The target is tetracenomycin F2 cyclase, a bacterial enzyme of polyketide biosynthesis. Its site is a pocket of strands and helices, bordered by a loop rich in proline and aromatic residues. The binder is a nanobody whose CDR3 reaches into that pocket.

Target: MSRLLVVSRIVPGAQGRVAQIFAESDATELPRLTGVRHRSLYYLHDLCVHLMETVAVDPDAAAEVRDNPLYQQVNERLSAHTSPYLPTWRSPRDAVAGCFYSWDAAELPVPRRIC

Starting nanobody: EVQLVESGGGVVQPGGSLRLSCAASGFTFSSYLMYWYRQAAGIERELIASIRPDGSTYYVDSVKGRFTISRDNSENTMYLQMNSLRAEDTGLYYCARIGWFDFGPVLGSDGNTLYWGQGTLVTVSS

Co-folded model of the target and the binder:
Amino acid sequence: MSRLLVVSRIVPGAQGRVAQIFAESDATELPRLTGVRHRSLYYLHDLCVHLMETVAVDPDAAAEVRDNPLYQQVNERLSAHTSPYLPTWRSPRDAVAGCFYSWDAAELPVPRRIC
Amino acid sequence: EVQLVESGGGVVQPGGSLRLSCAASGFTFSSYLMYWYRQAAGIERELIASIRPDGSTYYVDSVKGRFTISRDNSENTMYLQMNSLRAEDTGLYYCARIGWFDFGPVLGSDGNTLYWGQGTLVTVSS
Repeated sequence: MSRLLVVSRIVPGAQGRVAQIFAESDATELPRLTGVRHRSLYYLHDLCVHLMETVAVDPDAAAEVRDNPLYQQVNERLSAHTSPYLPTWRSPRDAVAGCFYSWDAAELPVPRRIC
Repeated sequence: EVQLVESGGGVVQPGGSLRLSCAASGFTFSSYLMYWYRQAAGIERELIASIRPDGSTYYVDSVKGRFTISRDNSENTMYLQMNSLRAEDTGLYYCARIGWFDFGPVLGSDGNTLYWGQGTLVTVSS
């Protein structure tokens, strides 16, 4: 299981709309197709942090998700309320926060140390 | 379908000016971060300016003070005013829209994350 933090800007007051978009999307097959097992969203003013915990998916299947109408619909809906943090954003990688420290206090049944 | 059509390119002398336009259709233009890129022969496309939905702008250092990006959301059009043109500004100019703002872990497809126009040629020569 890998952990990803994606950082973006969010339109002030749009938190409820963004949460609803993800609630609807998470009720579809998208979490399974993208390997997402956990999603949570945080804000501070206009900063949005999107935490995901993921499992590996077939790279070919992952590439096909981009063309999936459900995925494109989610991105279109979210575009009205969020935008890239960096003005130089070119790809999803440009929004990924770098993990520079990680620590686990106690191990559970399937412990993973992944930034 | 998303369409971006650039226009306004041409041949101009050093020190001259050009105004490029990007006509957008097939999406809610006013909601999207938009870009101008350029590509000189034998070089990768490079970002030169971007503009957010709220009108805030970004420029790379090489064009700062000479180029002005703007948008008219009522006309679904983005512009690039290019002043004090130099020979090194010669190239194919593309408008681009953000493709998908990532809300999933699809990290392996970053090469196709922008929607591109066909480009308009700018030649700066004496």

All structures and binding changes here are computed, not measured in the lab. Numbering runs sequentially along each chain, without an antibody scheme, and every swap is made on the binder's running best.

## Trial 1: position 108

With G to F at position 108, predicted affinity roughly matches the running best. This CDR3 glycine only grazes target R93, while phenylalanine lies against target R66 and Y71. The added contact brings no clear benefit, so glycine stays.

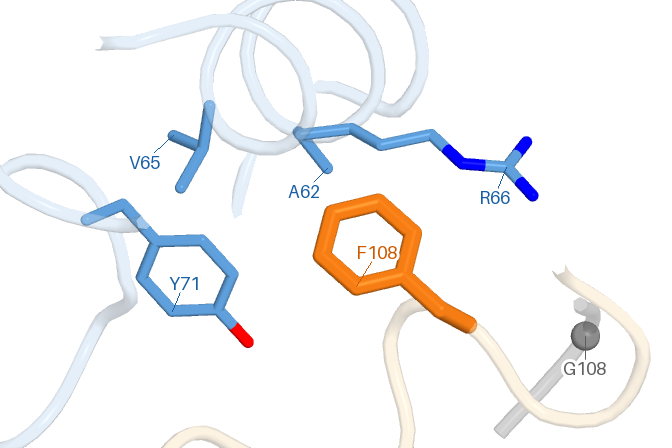
G to F at position 108 near target R66 and Y71, with the old residue gray, the new orange and the target blue. Here and below, any dashes link polar atoms that lie close in one sampled model; a bond that most other predictions lack is treated as absent in the text.

## Trial 2: position 100

The takeaway for W to H at position 100 is that modelled binding holds about steady. In CDR3, tryptophan rests on target N75, whereas histidine just brushes target W89 and P92. The large ring seems dispensable, but the swap is not kept.

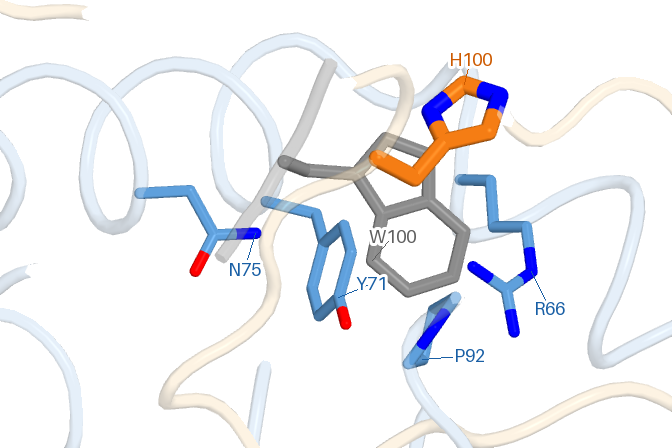
W to H at position 100, with target Y71, N75 and P92.

## Trial 3: positions 50 and 113

Prediction places S to G at position 50, with T to V at position 113, far below the running best. Binder S50 (CDR2) and T113 (CDR3) hydrogen-bond to the backbone of target P87 and R90, respectively. Losing both hydroxyls may be the cause, but the variant cannot be placed reliably and neither swap is isolated.

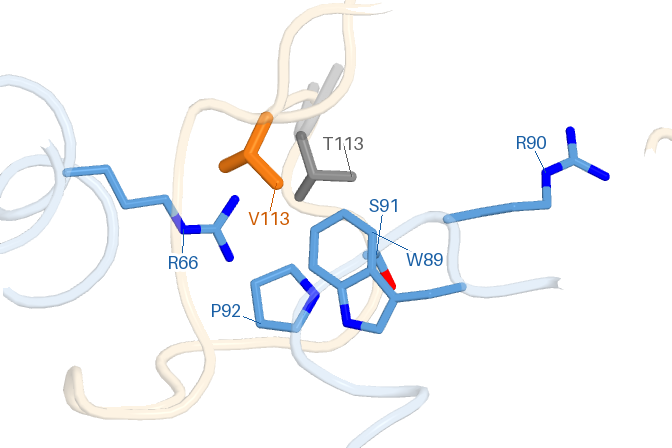
T to V at position 113, with target R90, S91 and P92.

## Trial 4: positions 58 and 101

Y to L at position 58 plus F to M at position 101 makes for a much worse predicted binder. Binder Y58 (CDR2) covers target P87 and T88, while binder F101 (CDR3) meets target S8, S83 and P84. Flat rings often pack well on prolines, so either loss could matter, though the new binding arrangement is uncertain.

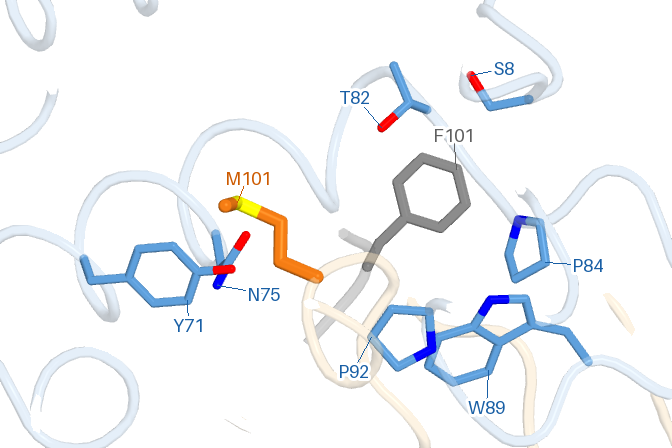
F to M at position 101, overlaid on the earlier pose with target S8, P84 and W89.

## Trial 5: position 104

With G to P at position 104, computed affinity is about unchanged. This CDR3 glycine skims target M52 and Y71, and proline skims target L4 and M52. Binder P105 trades target T34 and T54 for L4, and binder Y37 reaches target R90. These shifts may cancel, and glycine stays.

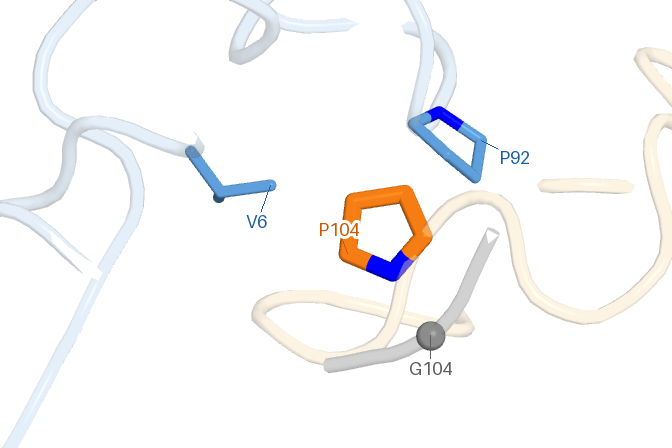
G to P at position 104, with target V6 and P92.

## Trial 6: position 104 again

For G to V at position 104, predicted binding holds roughly steady. Valine adds packing against target T34 without a clear payoff. The position appears to tolerate small nonpolar residues, and the running best stands.

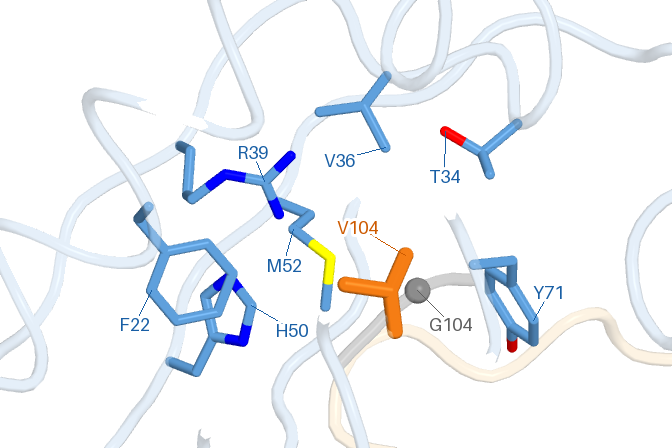
G to V at position 104, with target T34, M52 and Y71.

## Trial 7: position 98

Modelling places I to P at position 98 above the running best. At the base of CDR3, isoleucine contacts target P84 and W89. Proline keeps the W89 contact, and binder L33 in CDR1 gains target P87. Proline's restricted backbone may set the loop at a favorable angle. The swap carries forward.

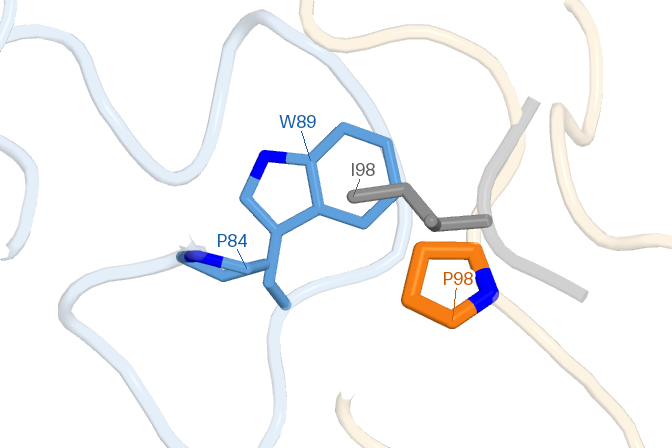
I to P at position 98, with target P84 and W89.

## Trial 8: positions 52 and 110

R to I at position 52 plus D to Q at position 110 gives a far worse binder in the prediction. Binder R52 (CDR2) hydrogen-bonds to the backbone of target P84 and Y85, and binder D110 (CDR3) forms a salt bridge with target R93. Isoleucine's side chain cannot donate hydrogen bonds and glutamine is uncharged. Either could hurt, but no dependable pose emerges.

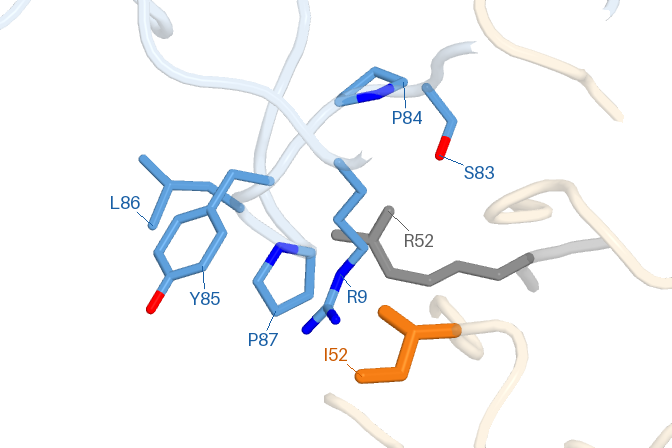
R to I at position 52, with target R9, P84 and Y85.

## Trial 9: position 98 again

With P to L at position 98, expected affinity drops sharply. Leucine touches both target P84 and W89, yet binder Y32 and Y35 lose their hydrogen bonds to target S79 and W89, and binder L33 leaves target P87. Since the starting isoleucine is equally large, leucine's shape may be what unsettles CDR1.

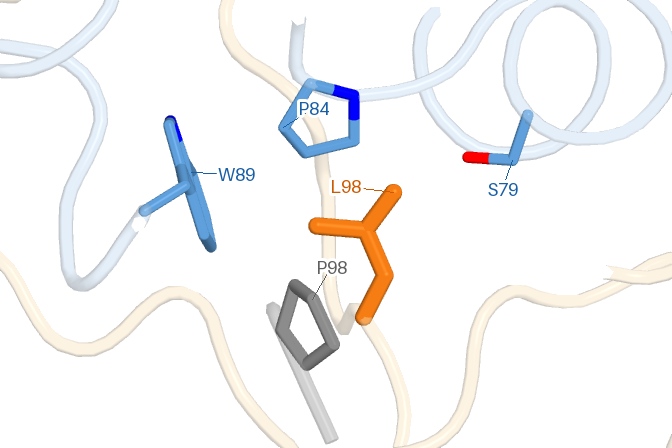
P to L at position 98, with target S79, P84 and W89.

## Trial 10: position 112

The takeaway for N to Q at position 112 is that computed binding deteriorates badly. This CDR3 asparagine has no stable contact, while the longer glutamine reaches target R66. Binder W100 gains target Y71 and binder F101 loses target T82. These modest changes do not explain so large a drop.

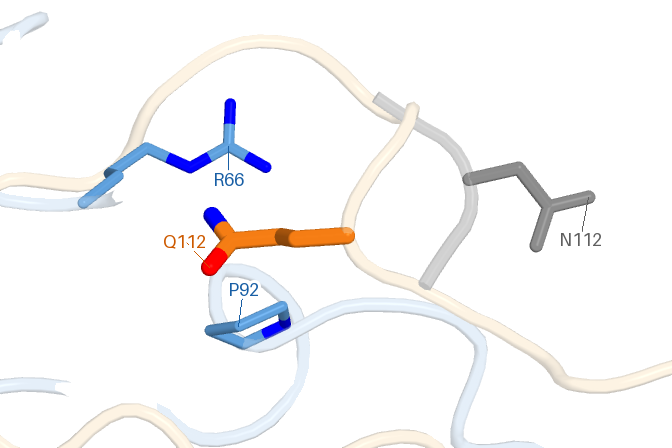
N to Q at position 112, with target R66 and P92.

## Trial 11: position 50

Prediction puts S to F at position 50 far below the running best. Serine's hydrogen bond to the backbone of target P87 becomes impossible, and the bulky ring probably crowds that loop. The variant has no trustworthy pose to confirm this.

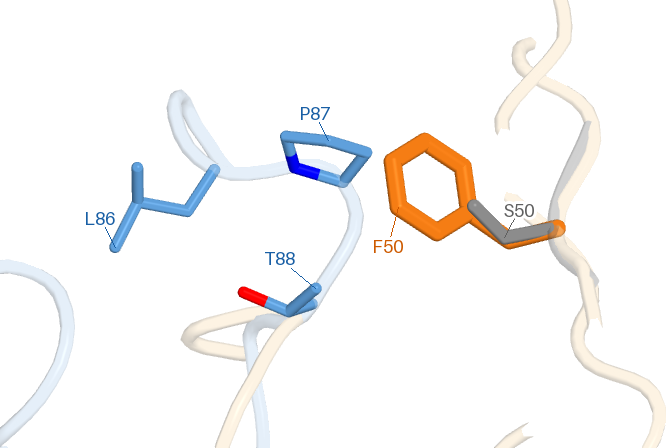
S to F at position 50, overlaid on the earlier pose with target L86, P87 and T88.

## Trial 12: positions 102 and 111

D to H at position 102 plus G to D at position 111, both in CDR3, makes for a better predicted binder. Binder D102 hydrogen-bonds to target Y71 and contacts target P92. Histidine instead sits against target L78 and hydrogen-bonds to target T82, with a backbone hydrogen bond to target H50. Binder F101 also gains target W89.

Binder D111 lightly touches target R66, where glycine had no lasting contact. Histidine may suit the partly nonpolar pocket better than a carboxylate, while aspartate may complement the arginine. The credit cannot be divided, and both swaps carry forward.

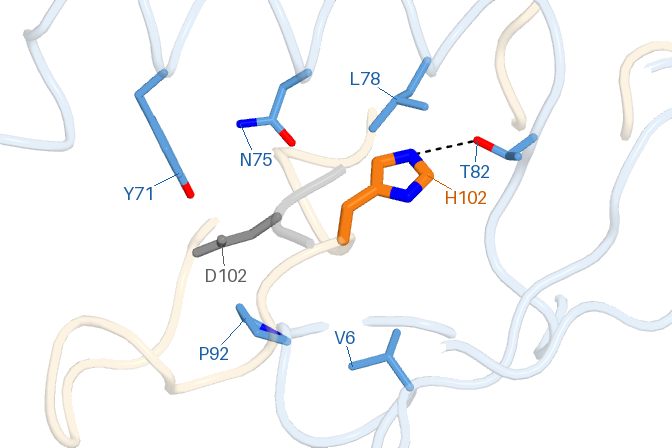
D to H at position 102, with target Y71, L78 and T82.

## Trial 13: positions 100 and 114

With W to Y at position 100 and L to N at position 114, modelled affinity falls steeply. Tyrosine keeps the contact with target N75, but asparagine loses most of leucine's packing against target W89 and R90. That lost nonpolar contact late in CDR3 is a plausible cause, though tyrosine may contribute.

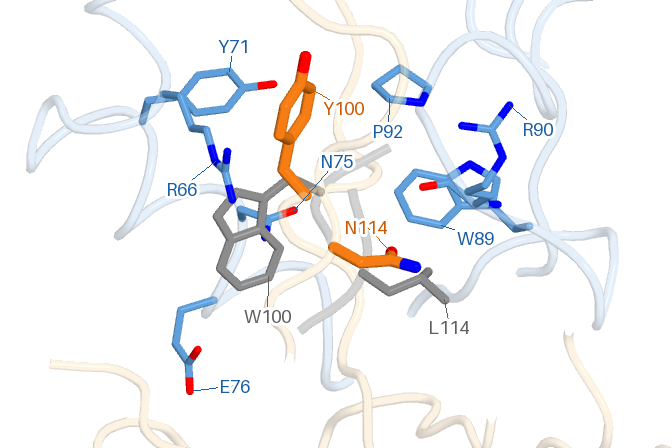
W to Y at position 100 and L to N at position 114, with target N75, W89 and R90.

## Trial 14: positions 33 and 106

For L to Y at position 33 with V to N at position 106, predicted binding deteriorates greatly. Tyrosine keeps target P84 but loses P87, and binder S50 loses its hydrogen bond there too. In CDR3, asparagine gives up valine's packing against target T34. Added bulk or added polarity could be responsible, and new CDR1 contacts with target E76 do not compensate.

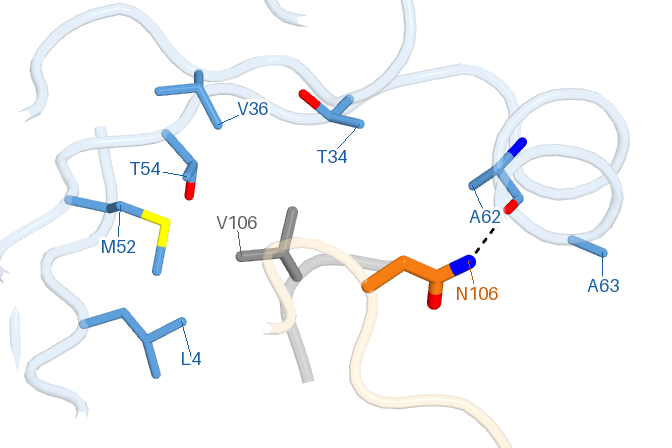
V to N at position 106, with target T34 and A62.

## Trial 15: position 52

Modelling places R to Y at position 52 above the running best. Arginine sits close to target R9, another positive charge. Tyrosine keeps the R9 packing and the hydrogen bonds to the backbone of target P84 and Y85, while also lying against target S83 and P87. Binder S56 now hydrogen-bonds to target R9, and binder P105 meets target P92. The likely benefit is removing repulsion while retaining a donor. The swap carries forward.

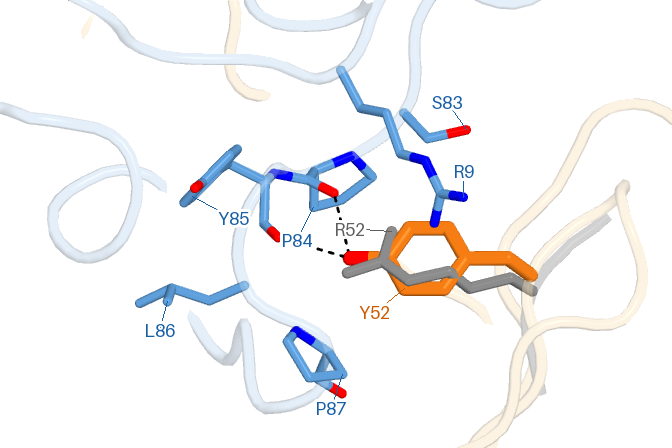
R to Y at position 52, with target R9, P84, Y85 and P87.

## Trial 16: positions 106 and 114

V to A at position 106 plus L to Y at position 114 makes for a much worse computed binder. Neither residue at 106 holds a target contact here. Tyrosine preserves leucine's packing against target W89 and R90 and even adds a hydrogen bond to the W89 backbone, so the contacts leave this loss unexplained.

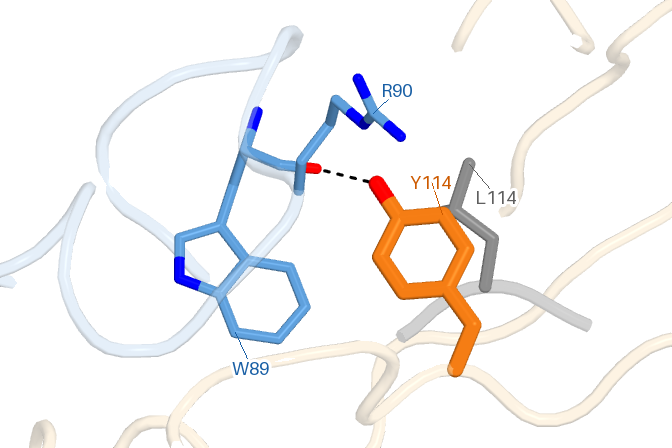
L to Y at position 114, with target W89 and R90.

## Trial 17: position 54

With D to Y at position 54, predicted affinity decreases. This CDR2 aspartate grazes target R9, while tyrosine finds no steady partner. Binder S56 loses its bond to target R9, and binder F103 and P105 lose target F22 and P92, respectively. The negative charge may help even without close contact.

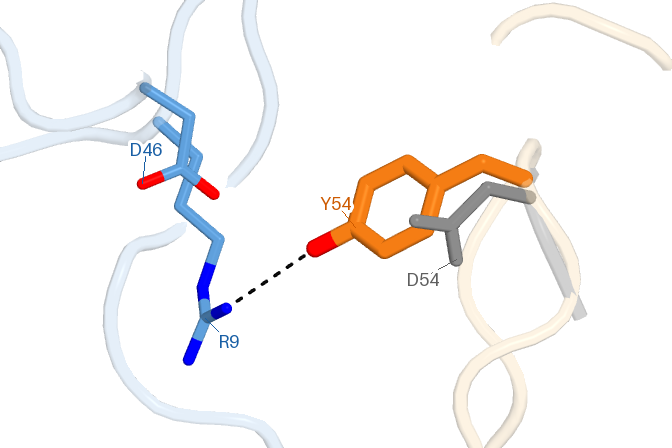
D to Y at position 54, with target R9 and D46.

## Trial 18: position 113

For T to S at position 113, modelled binding holds about steady. Serine still contacts target S91 but loses the hydrogen bond to the backbone of target R90, suggesting that bond is not essential. Target R9 switches its hydrogen bond from binder S56 to binder Y52. Threonine stays.

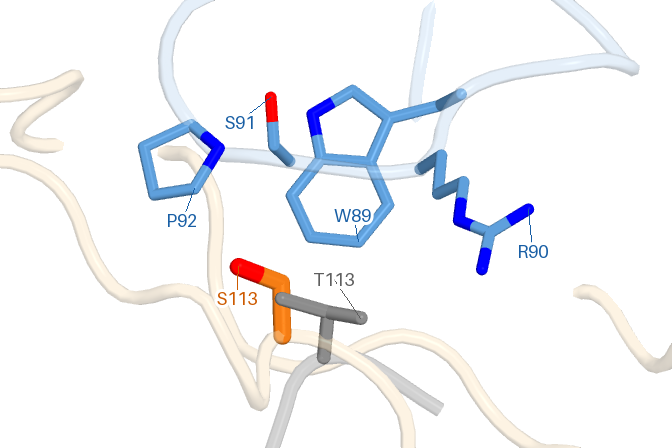
T to S at position 113, with target R90 and S91.

## What the target wants

The overall best is the design from trial 15, predicted to bind far better than the start. It carries R to Y at position 52, I to P at position 98, D to H at position 102 and G to D at position 111.

Final nanobody: EVQLVESGGGVVQPGGSLRLSCAASGFTFSSYLMYWYRQAAGIERELIASIYPDGSTYYVDSVKGRFTISRDNSENTMYLQMNSLRAEDTGLYYCARPGWFHFGPVLGSDDNTLYWGQGTLVTVSS

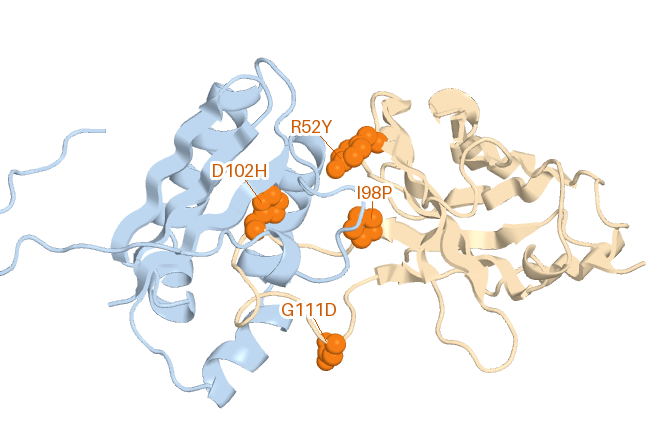
The final complex, with the target pale blue, the binder pale orange and the changed side chains as orange spheres.

The predictions favor a close fit along the target loop from S83 to R90. Binder Y35, S50 and Y52 offer hydrogen bonds to its backbone, while binder L33, Y58, F101 and L114 supply aliphatic and aromatic packing. Proline is the preferred residue tried at binder position 98.

In the pocket, the favored design puts binder H102 against target L78 and T82, and binder F103 against target F22 and Y71. Near target arginines, the predictions favor neutral donors or acids: binder Y52 and D54 by target R9, and binder D111, which forms a salt bridge with target R66 in the final model.

They disfavor bulk at binder position 50, leucine at 98, glutamine at 112 and a positive charge beside target R9. Replacing binder L33, Y58, F101, V106 or L114 also looks risky, although that evidence comes only from paired swaps. Extra contact alone, as at binder positions 104 and 108, earns no clear predicted gain.